Student: The target is a winged helix-turn-helix domain-containing protein from Dysosmobacter: GMTHEVSCNGRKVSLTRLEFDLLLMLASHEGQIFSKEELFRAVWGQNCDDTLKVVANTVSNLRKKLTDCGSFIRTTHGGYTFRGKKENDPE

The starting antibody Fv, numbered sequentially along its heavy (HC) and light (LC) chains, is: VH: QVQLVESGGGLVKPGGSLRLSCAASGFTFSDVYMSWVRQAPGKGLEWVGRIRSKSNNYTTDYAAPVKGRFTFSRDDSKNTLYLQMSSLKTEDTALYYCTTYEKTKGPISEEIEYWGQGTLVTVSS VL: DIQMTQSPSSLSASVGDRVTITCRASQSIYGGVNWYQQKPGKAPKFLIYAIDILKGGVPSRFRGSGSGTDFTLTISSLQPEDFATYYCQQVDDDTETFGQGTKVEIK

Folding the sequences together gives this model.
Amino acid sequence: GMTHEVSCNGRKVSLTRLEFDLLLMLASHEGQIFSKEELFRAVWGQNCDDTLKVVANTVSNLRKKLTDCGSFIRTTHGGYTFRGKKENDPE
Amino acid sequence: QVQLVESGGGLVKPGGSLRLSCAASGFTFSDVYMSWVRQAPGKGLEWVGRIRSKSNNYTTDYAAPVKGRFTFSRDDSKNTLYLQMSSLKTEDTALYYCTTYEKTKGPISEEIEYWGQGTLVTVSS
Amino acid sequence: DIQMTQSPSSLSASVGDRVTITCRASQSIYGGVNWYQQKPGKAPKFLIYAIDILKGGVPSRFRGSGSGTDFTLTISSLQPEDFATYYCQQVDDDTETFGQGTKVEIK
């Protein structure tokens, strides 16, 4: 939402701007696999050759903050994908 | 159709060197990460490592048992992946597969994985 | 590196049985668990990725599940073509560690 706060099973979780934007990108395109490179470009807005670790670290921190819901962010060979149930109205 | 063909395996003495190749066709080689996986006779699968695409500066990751002894490289103009092995040990004896993956485009993506037939490396005195 | 400990190392089963294979990760992982089937003399076949997403063309009797450190492959009704060795693999970090395999044999 507007305050970088999300709900997981009724629990509110505060996220950094980057964590929120990354989650929003994944969750609004459920079922699409995004490469780390694609996520970096979409969320950080720049091309940078040594940035895969930044994406991975951000995903790791996001998953930890989401606890139970962290497993909705799935890892594949090709990147990350979201597979879960949104508790909020998607519209 | 996608094809991965490994070559360069053979018999080598401990401490020796060997270079494996993996020829690829049927996909855009320059866009994908490439990996090596090995399987000792009668044993399980073991991930050896990965080399990333040009857009990721061909960065690599290696499994701990091979770090410092194996070097991956690729020649995108020849659609070929290389594995340079040095300081070989008997425990490196295995069938070596090259592998890759791609994802389908669109709002729902699927991951597809490709494997070669493998090339056998035997390290024995 | 995240280690994957697979159990059992082998099992015997009859056609029609439910078969359960478990992988335990050395630390919590969130979504990067793959499952493979391998028959003798063949390259591994990709069955399931991201814990529970079936690869296209894989029969629905195969199911992946799990979270945290414990992940499971279930075959709901074993068929003759399912006798093979099964591997889990984690891809949650920069390594892609396999379990040691589970051989499913005919009883």
């Amino acid at each position: 939402g507007m305050t970088h706060e999300v709900s997981c099973n009724g629990r509110k979780v505060s996220l950094t701007r980057l964590e929120f934007d990354l989650l929003l990108m994944l969750a609004s395109h459920e079922g699409q696999i995004f490469s780390k490179e694609e996520l970096f470009r979409a969320v950080w807005g720049q091309n940078c050759d040594d940035t895969l670790k930044v994406v991975a670290n951000t995903v790791s921190n996001l998953r930890k903050k989401l606890t139970d819901c962290g497993s909705f962010i799935r890892t594949t060979h090709g990147g990350y994908t979201f597979r879960g149930k949104k508790e909020n109205d998607p519209e | 159709q996608v094809q991965l063909v490994e070559s360069g395996g053979g018999l080598v003495k401990p401490g020796g060197s060997l270079r494996l190749s993996c020829a690829a066709s049927g996909f855009t080689f320059s866009d994908v990460y490439m990996s090596w996986v090995r399987q000792a006779p009668g044993k399980g699968l073991e991930w050896v490592g990965r080399i990333r695409s040009k857009s990721n500066n061909y960065t690599t990751d290696y499994a701990a048992p091979v770090k410092g002894r194996f070097t991956f490289s690729r020649d995108d103009s020849k659609n070929t992946l290389y594995l340079q092995m040095s300081s070989l040990k008997t425990e490196d004896t295995a069938l070596y597969y090259c592998t890759t993956y791609e994802k389908t485009k669109g709002p729902i993506s699927e991951e597809i994985e490709y494997w070669g037939q493998g090339t056998l490396v035997t390290v024995s005195s | 590196d995240i280690q994957m400990t697979q159990s059992p190392s082998s099992l015997s089963a009859s056609v029609g049985d439910r078969v359960t294979i478990t992988c335990r990760a050395s630390q919590s992982i969130y979504g990067g668990v793959n499952w493979y089937q391998q028959k003798p003399g063949k390259a591994p076949k990709f069955l399931i990725y991201a814990i529970d997403i079936l690869k296209g063309g894989v029969p629905s009797r195969f199911r992946g599940s799990g979270s945290g450190t414990d992940f499971t492959l279930t075959i709901s009704s074993l068929q003759p073509e399912d006798f093979a060795t099964y591997y889990c693999q984690q891809v949650d970090d920069d390594t892609e560690t396999f379990g040691q395999g589970t051989k499913v044999e005919i009883k």

Tutor: All structures and changes in binding here are predictions, not measurements.

Student: Does the variant with LC Y30F and D94E hold on to the target more tightly?

Tutor: Seemingly not; its predicted grip stays similar. In CDR-L1, Phe30 lies against target Arg63 and Gly70 as tyrosine does, so the hydroxyl looks dispensable. In CDR-L3, Glu94 gains a salt bridge to target Lys36 without evident benefit.

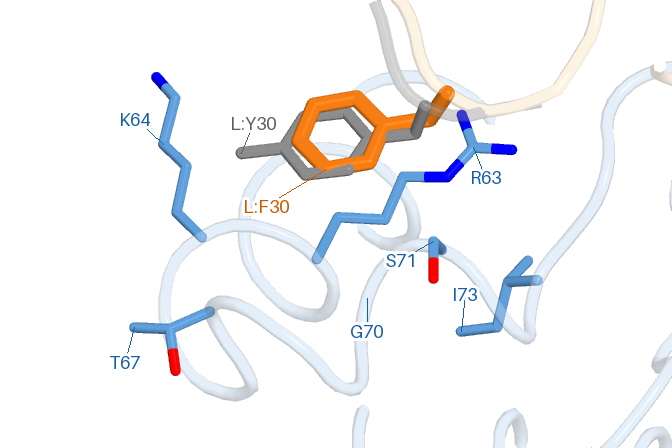
LC Y30F near target Arg63 and Gly70, with the old side chain gray, the new orange and target residues blue. Here and below, any dashes link polar atoms that lie close in one sampled model; the discussion ignores those that don't recur across predictions.

Student: How do HC E111L and LC D52W affect recognition?

Tutor: Predicted recognition suffers. In CDR-H3, leucine cannot make Glu111's hydrogen bonds to target Thr76 and the backbone of His77 and Gly78. In CDR-L2, tryptophan trades Asp52's salt bridge with target Arg74 for packing. Either loss could matter.

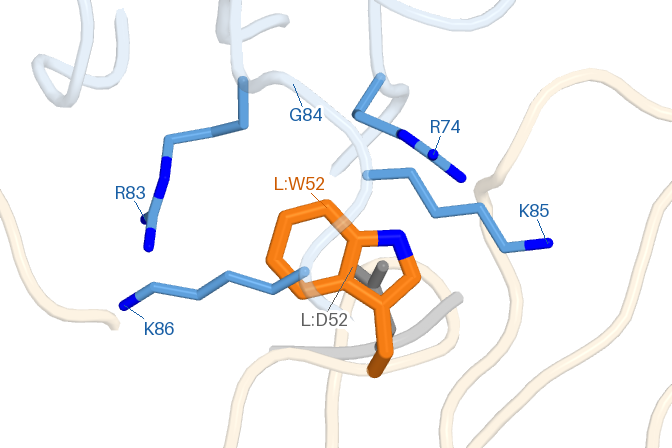
LC D52W near target Arg74, Arg83, Lys85 and Lys86.

Student: Do HC Y33R and K103V favour binding or disfavour it?

Tutor: Neither, the predictions suggest. Position 33, in CDR-H1, switches its hydrogen bond from target Glu37 to His77. In CDR-H3, Val103 still touches target Ile33 but loses lysine's backbone hydrogen bond there and its salt bridge to Glu38.

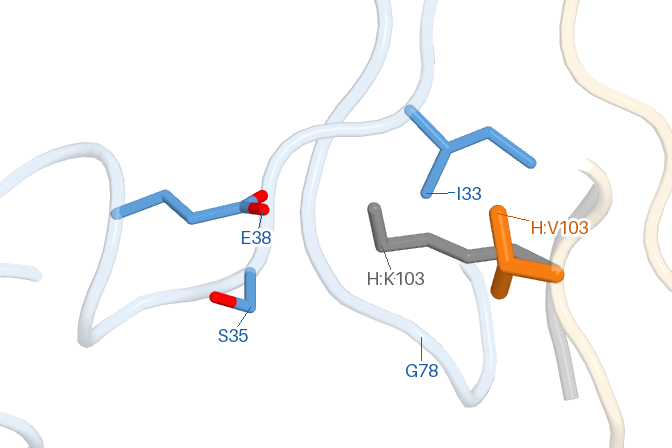
HC K103V near target Ile33 and Glu38.

Student: With HC Y101F and LC Y30V, would the complex be more or less stable?

Tutor: About equally stable, as modelled. Phe101 in CDR-H3 loses a hydrogen bond to the target's His77 backbone but still covers His77 and Gly78, so the ring may be what counts. LC Val30 keeps contact with target Arg63.

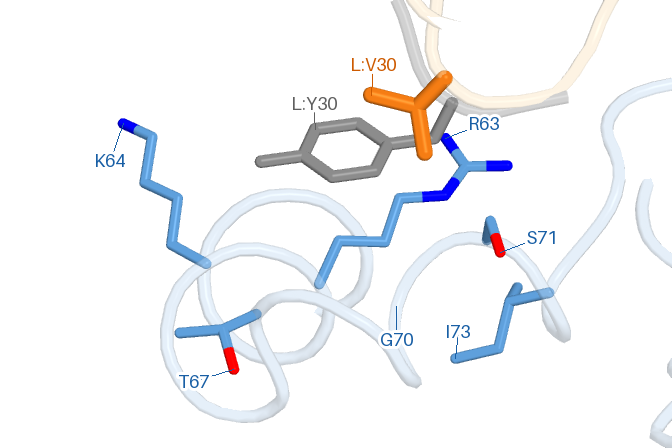
LC Y30V near target Arg63, Gly70 and Ser71.

Student: Do HC K103F and E111L tighten the grip?

Tutor: Seemingly not; the computed grip stays similar. Both lose their polar bonds, while Phe103 rests on target Ile33 and Ser35, and Leu111 on His77. Nonpolar contact may compensate.

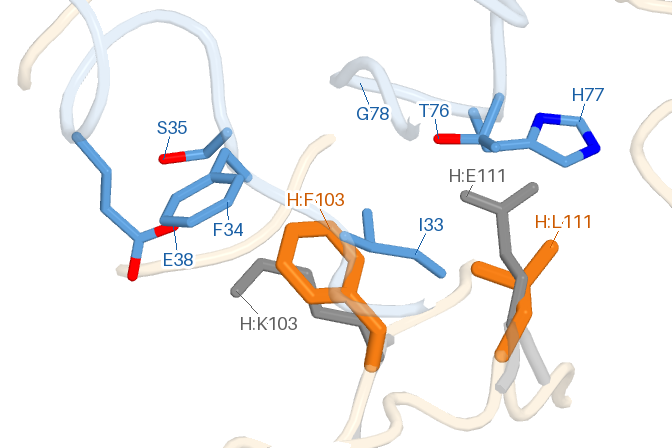
HC K103F and E111L near target Ile33, Ser35, Glu38 and His77.

Student: What do HC Y33F and S109V do to recognition?

Tutor: It suffers in the prediction. Phe33 cannot hydrogen-bond to target Glu37. In CDR-H3, Ser109 bonds to the backbone of target Gly31 and Ile33, whereas valine merely touches Ile33. That loop probably suits a small polar residue, though neither mutation is isolated.

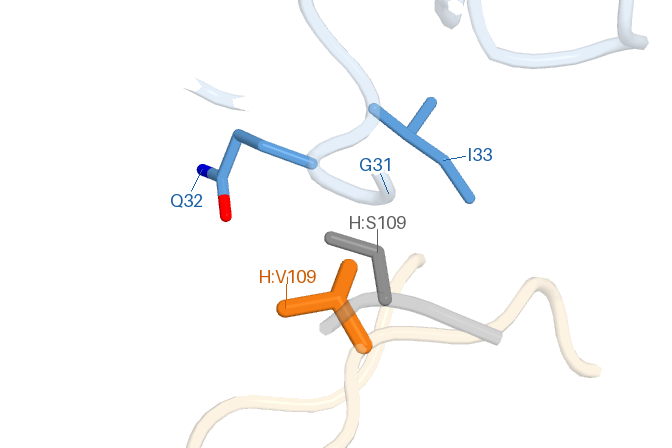
HC S109V near target Gly31, Gln32 and Ile33.

Student: Is binding favoured by HC K103V with P107Y?

Tutor: It is strongly disfavoured in the prediction, with no reliable bound arrangement. Val103 is tolerated in an earlier trial, so suspicion falls on Tyr107. The original CDR-H3 proline only grazes target Glu30 to Gln32, so contacts don't explain this.

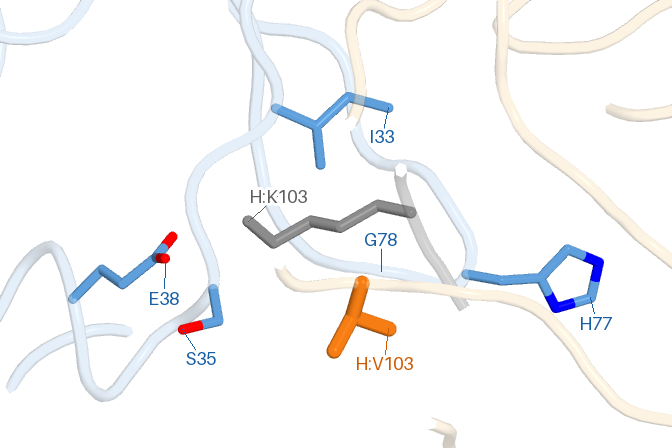
HC K103V near target Ile33, Ser35 and Glu38.

Student: Would HC Y33D and P107R change the complex's stability?

Tutor: It is predicted to be about equally stable. Asp33 gives up the bond to target Glu37, and Arg107 skims the same loop as proline. Proline itself therefore seems unnecessary.

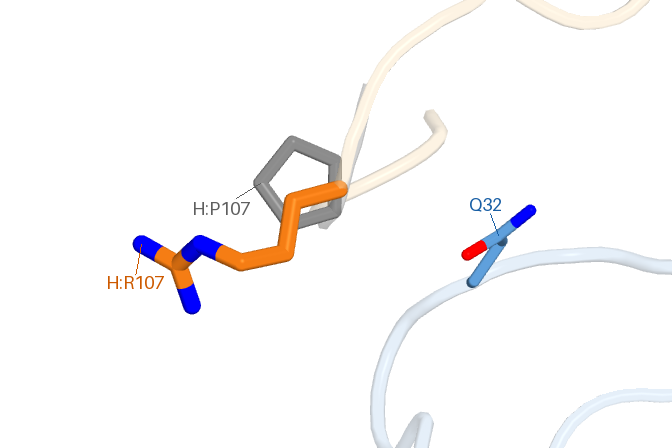
HC P107R near target Gln32.

Student: Does the LC Y30R and D92N variant hold on more tightly?

Tutor: Seemingly yes; this predicted gain makes it the running best. Arg30 keeps contact with target Arg63 but loses Gly70. In CDR-L3, Asp92 hardly touches the target and Asn92 makes no lasting contact, but neighbouring Asp93 gains a salt bridge to target Lys36. The benefit may be indirect.

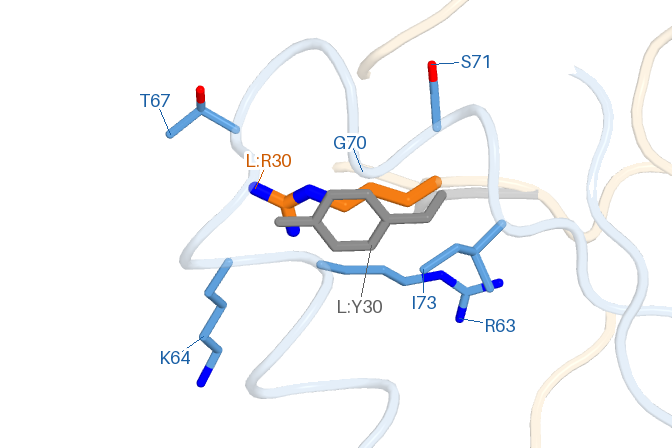
LC Y30R near target Arg63 and Gly70.

Student: Building on that, how is recognition affected by HC I108V and E111L?

Tutor: Modelled recognition suffers. The shorter Val108 in CDR-H3 scarcely reaches target Gly31, and Leu111 again forfeits the hydrogen bonds to target residues 76 to 78. This time, its nonpolar contacts apparently fall short.

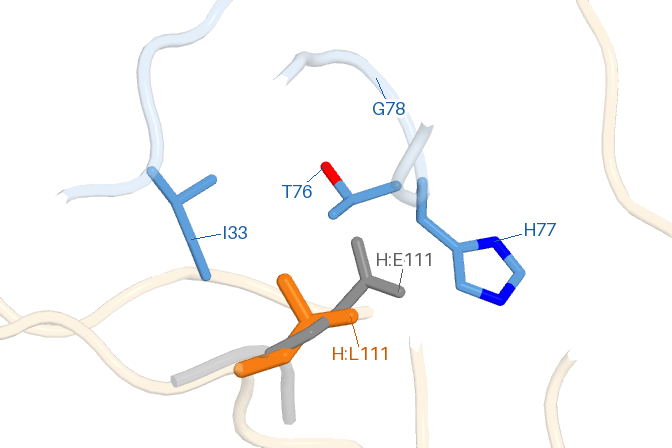
HC E111L near target Ile33, Thr76, His77 and Gly78.

Student: Do LC I53W and D93E favour binding or disfavour it?

Tutor: They are predicted to disfavour it. Trp53 in CDR-L2 keeps contact with target Arg83 and adds Gly31, but Glu93 loses aspartate's hold on target Lys36 and Ala56. The charge is unchanged, so length may matter there.

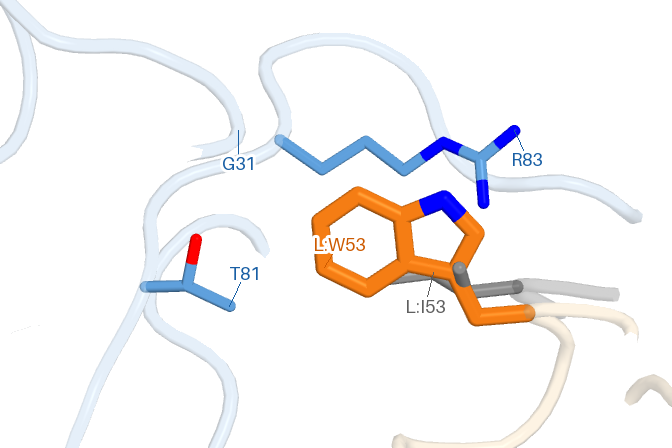
LC I53W near target Gly31 and Arg83.

Student: If HC Y33R and Y101S went in, would the complex be more or less stable?

Tutor: Far less stable, by prediction, with no dependable placement on the target. Arg33 and Phe101 are each tolerated earlier, so the likelier cause is serine removing the ring against target His77.

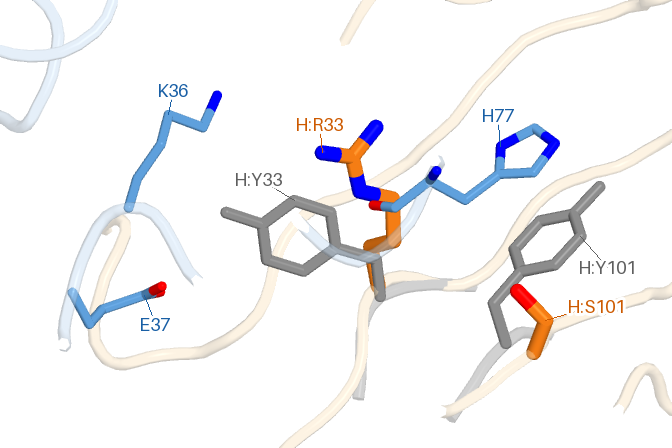
HC Y33R and Y101S, laid onto the earlier design's pose, near target Lys36, Glu37 and His77.

Student: Do HC K103V and LC R30Y give a tighter hold?

Tutor: Seemingly yes, in the prediction, and this becomes the running best. LC Tyr30 recovers contact with target Gly70, while HC Val103 keeps only its packing against target Ile33. Since tyrosine is the original residue, the gains so far need only LC D92N and HC K103V.

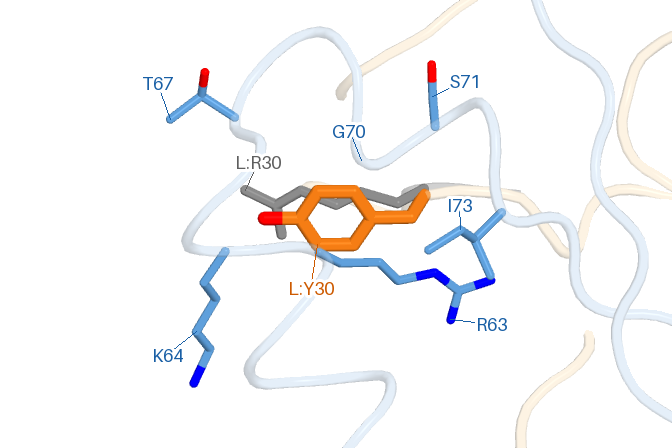
LC R30Y near target Arg63 and Gly70.

Student: What effect do HC Y33D and LC D52T have on recognition?

Tutor: Predicted recognition improves, and both join the running best. HC Tyr33 has no steady contact by now, and aspartate only brushes target His77. LC Thr52 replaces the salt bridge to target Arg74 with a hydrogen bond and touches Asn88. HC Asn56 also switches from target Glu37 to Lys36, so credit is hard to assign.

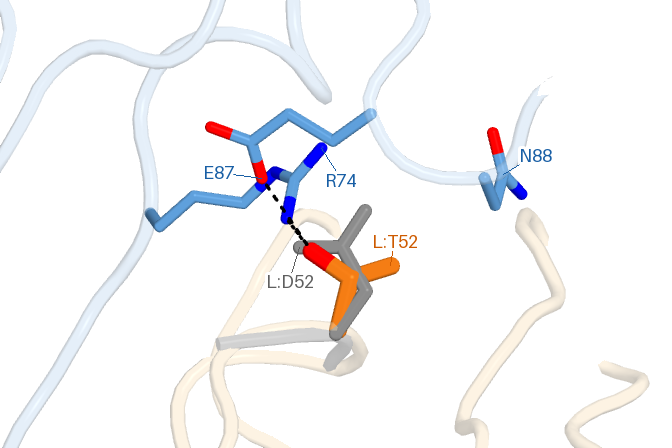
LC D52T near target Arg74 and Asn88.

Student: Is binding favoured by HC P107Y with LC G31L?

Tutor: It is heavily disfavoured, as computed, and no convincing complex emerges. LC Gly31 in CDR-L1 bonds backbone to backbone with target Thr75, an approach leucine may obstruct. But HC Tyr107 is again present, so either could be responsible.

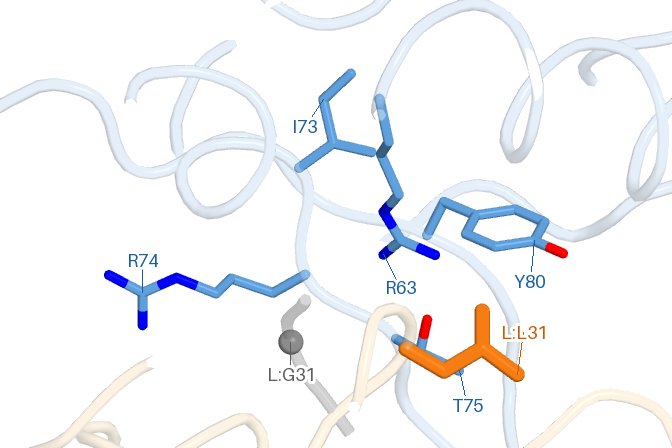
LC G31L, laid onto the earlier design's pose, near target Ile73, Arg74 and Thr75.

Student: How stable would the complex be with HC S55D and LC G32R?

Tutor: Far less stable in the prediction, with no trustworthy binding position. HC Ser55 in CDR-H2 hydrogen-bonds to target Glu37, which would probably repel aspartate. LC Gly32 just grazes target Thr75, where arginine may not fit.

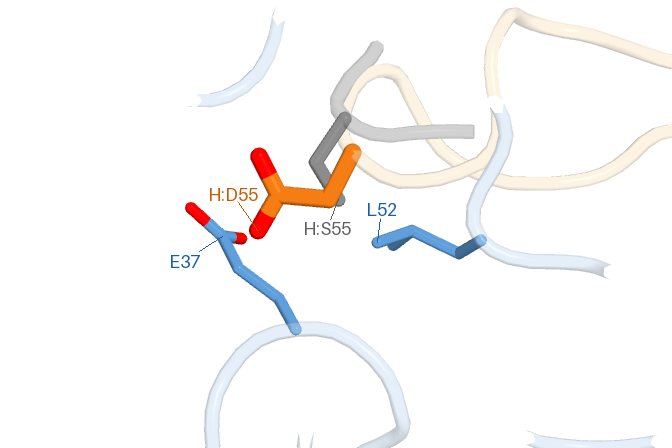
HC S55D, laid onto the earlier design's pose, near target Glu37 and Leu52.

Student: Which design is best overall?

Tutor: The one carrying HC Y33D and K103V with LC D52T and D92N, predicted to bind far better than the start: VH: QVQLVESGGGLVKPGGSLRLSCAASGFTFSDVDMSWVRQAPGKGLEWVGRIRSKSNNYTTDYAAPVKGRFTFSRDDSKNTLYLQMSSLKTEDTALYYCTTYEVTKGPISEEIEYWGQGTLVTVSS VL: DIQMTQSPSSLSASVGDRVTITCRASQSIYGGVNWYQQKPGKAPKFLIYAITILKGGVPSRFRGSGSGTDFTLTISSLQPEDFATYYCQQVNDDTETFGQGTKVEIK

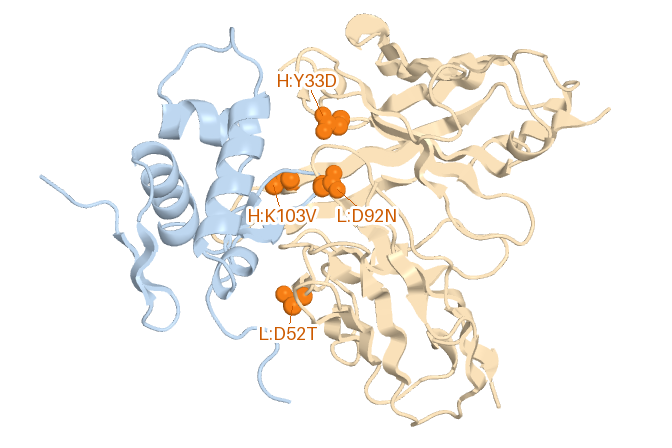
The final complex, with the target pale blue, the binder pale orange and side chains differing from the start as orange spheres.

Student: What does this target want from a binder?

Tutor: The predictions favour surrounding target Thr76, His77 and Gly78 with an aromatic ring at HC 101 and hydrogen-bonding glutamates at HC 111, HC 113 and LC 96. The target's Gly31 to Ile33 loop suits HC Ser109 for backbone bonds, with Ile108 and Val103 for packing.

Near the target's Arg74 and Thr75, they favour glycines at LC 31 and 32 and a small polar residue at LC 52. LC Asp93 and Asp94 pair with target Lys36 and Lys53, and HC Ser55 with Glu37. LC 30 and HC 33 accept varied side chains.

Avoid tyrosine at HC 107, serine at HC 101, aspartate at HC 55, glutamate at LC 93 and bulk at LC 31, 32 or 52, and be wary of leucine at HC 111. These warnings are inferences, since every trial pairs two mutations.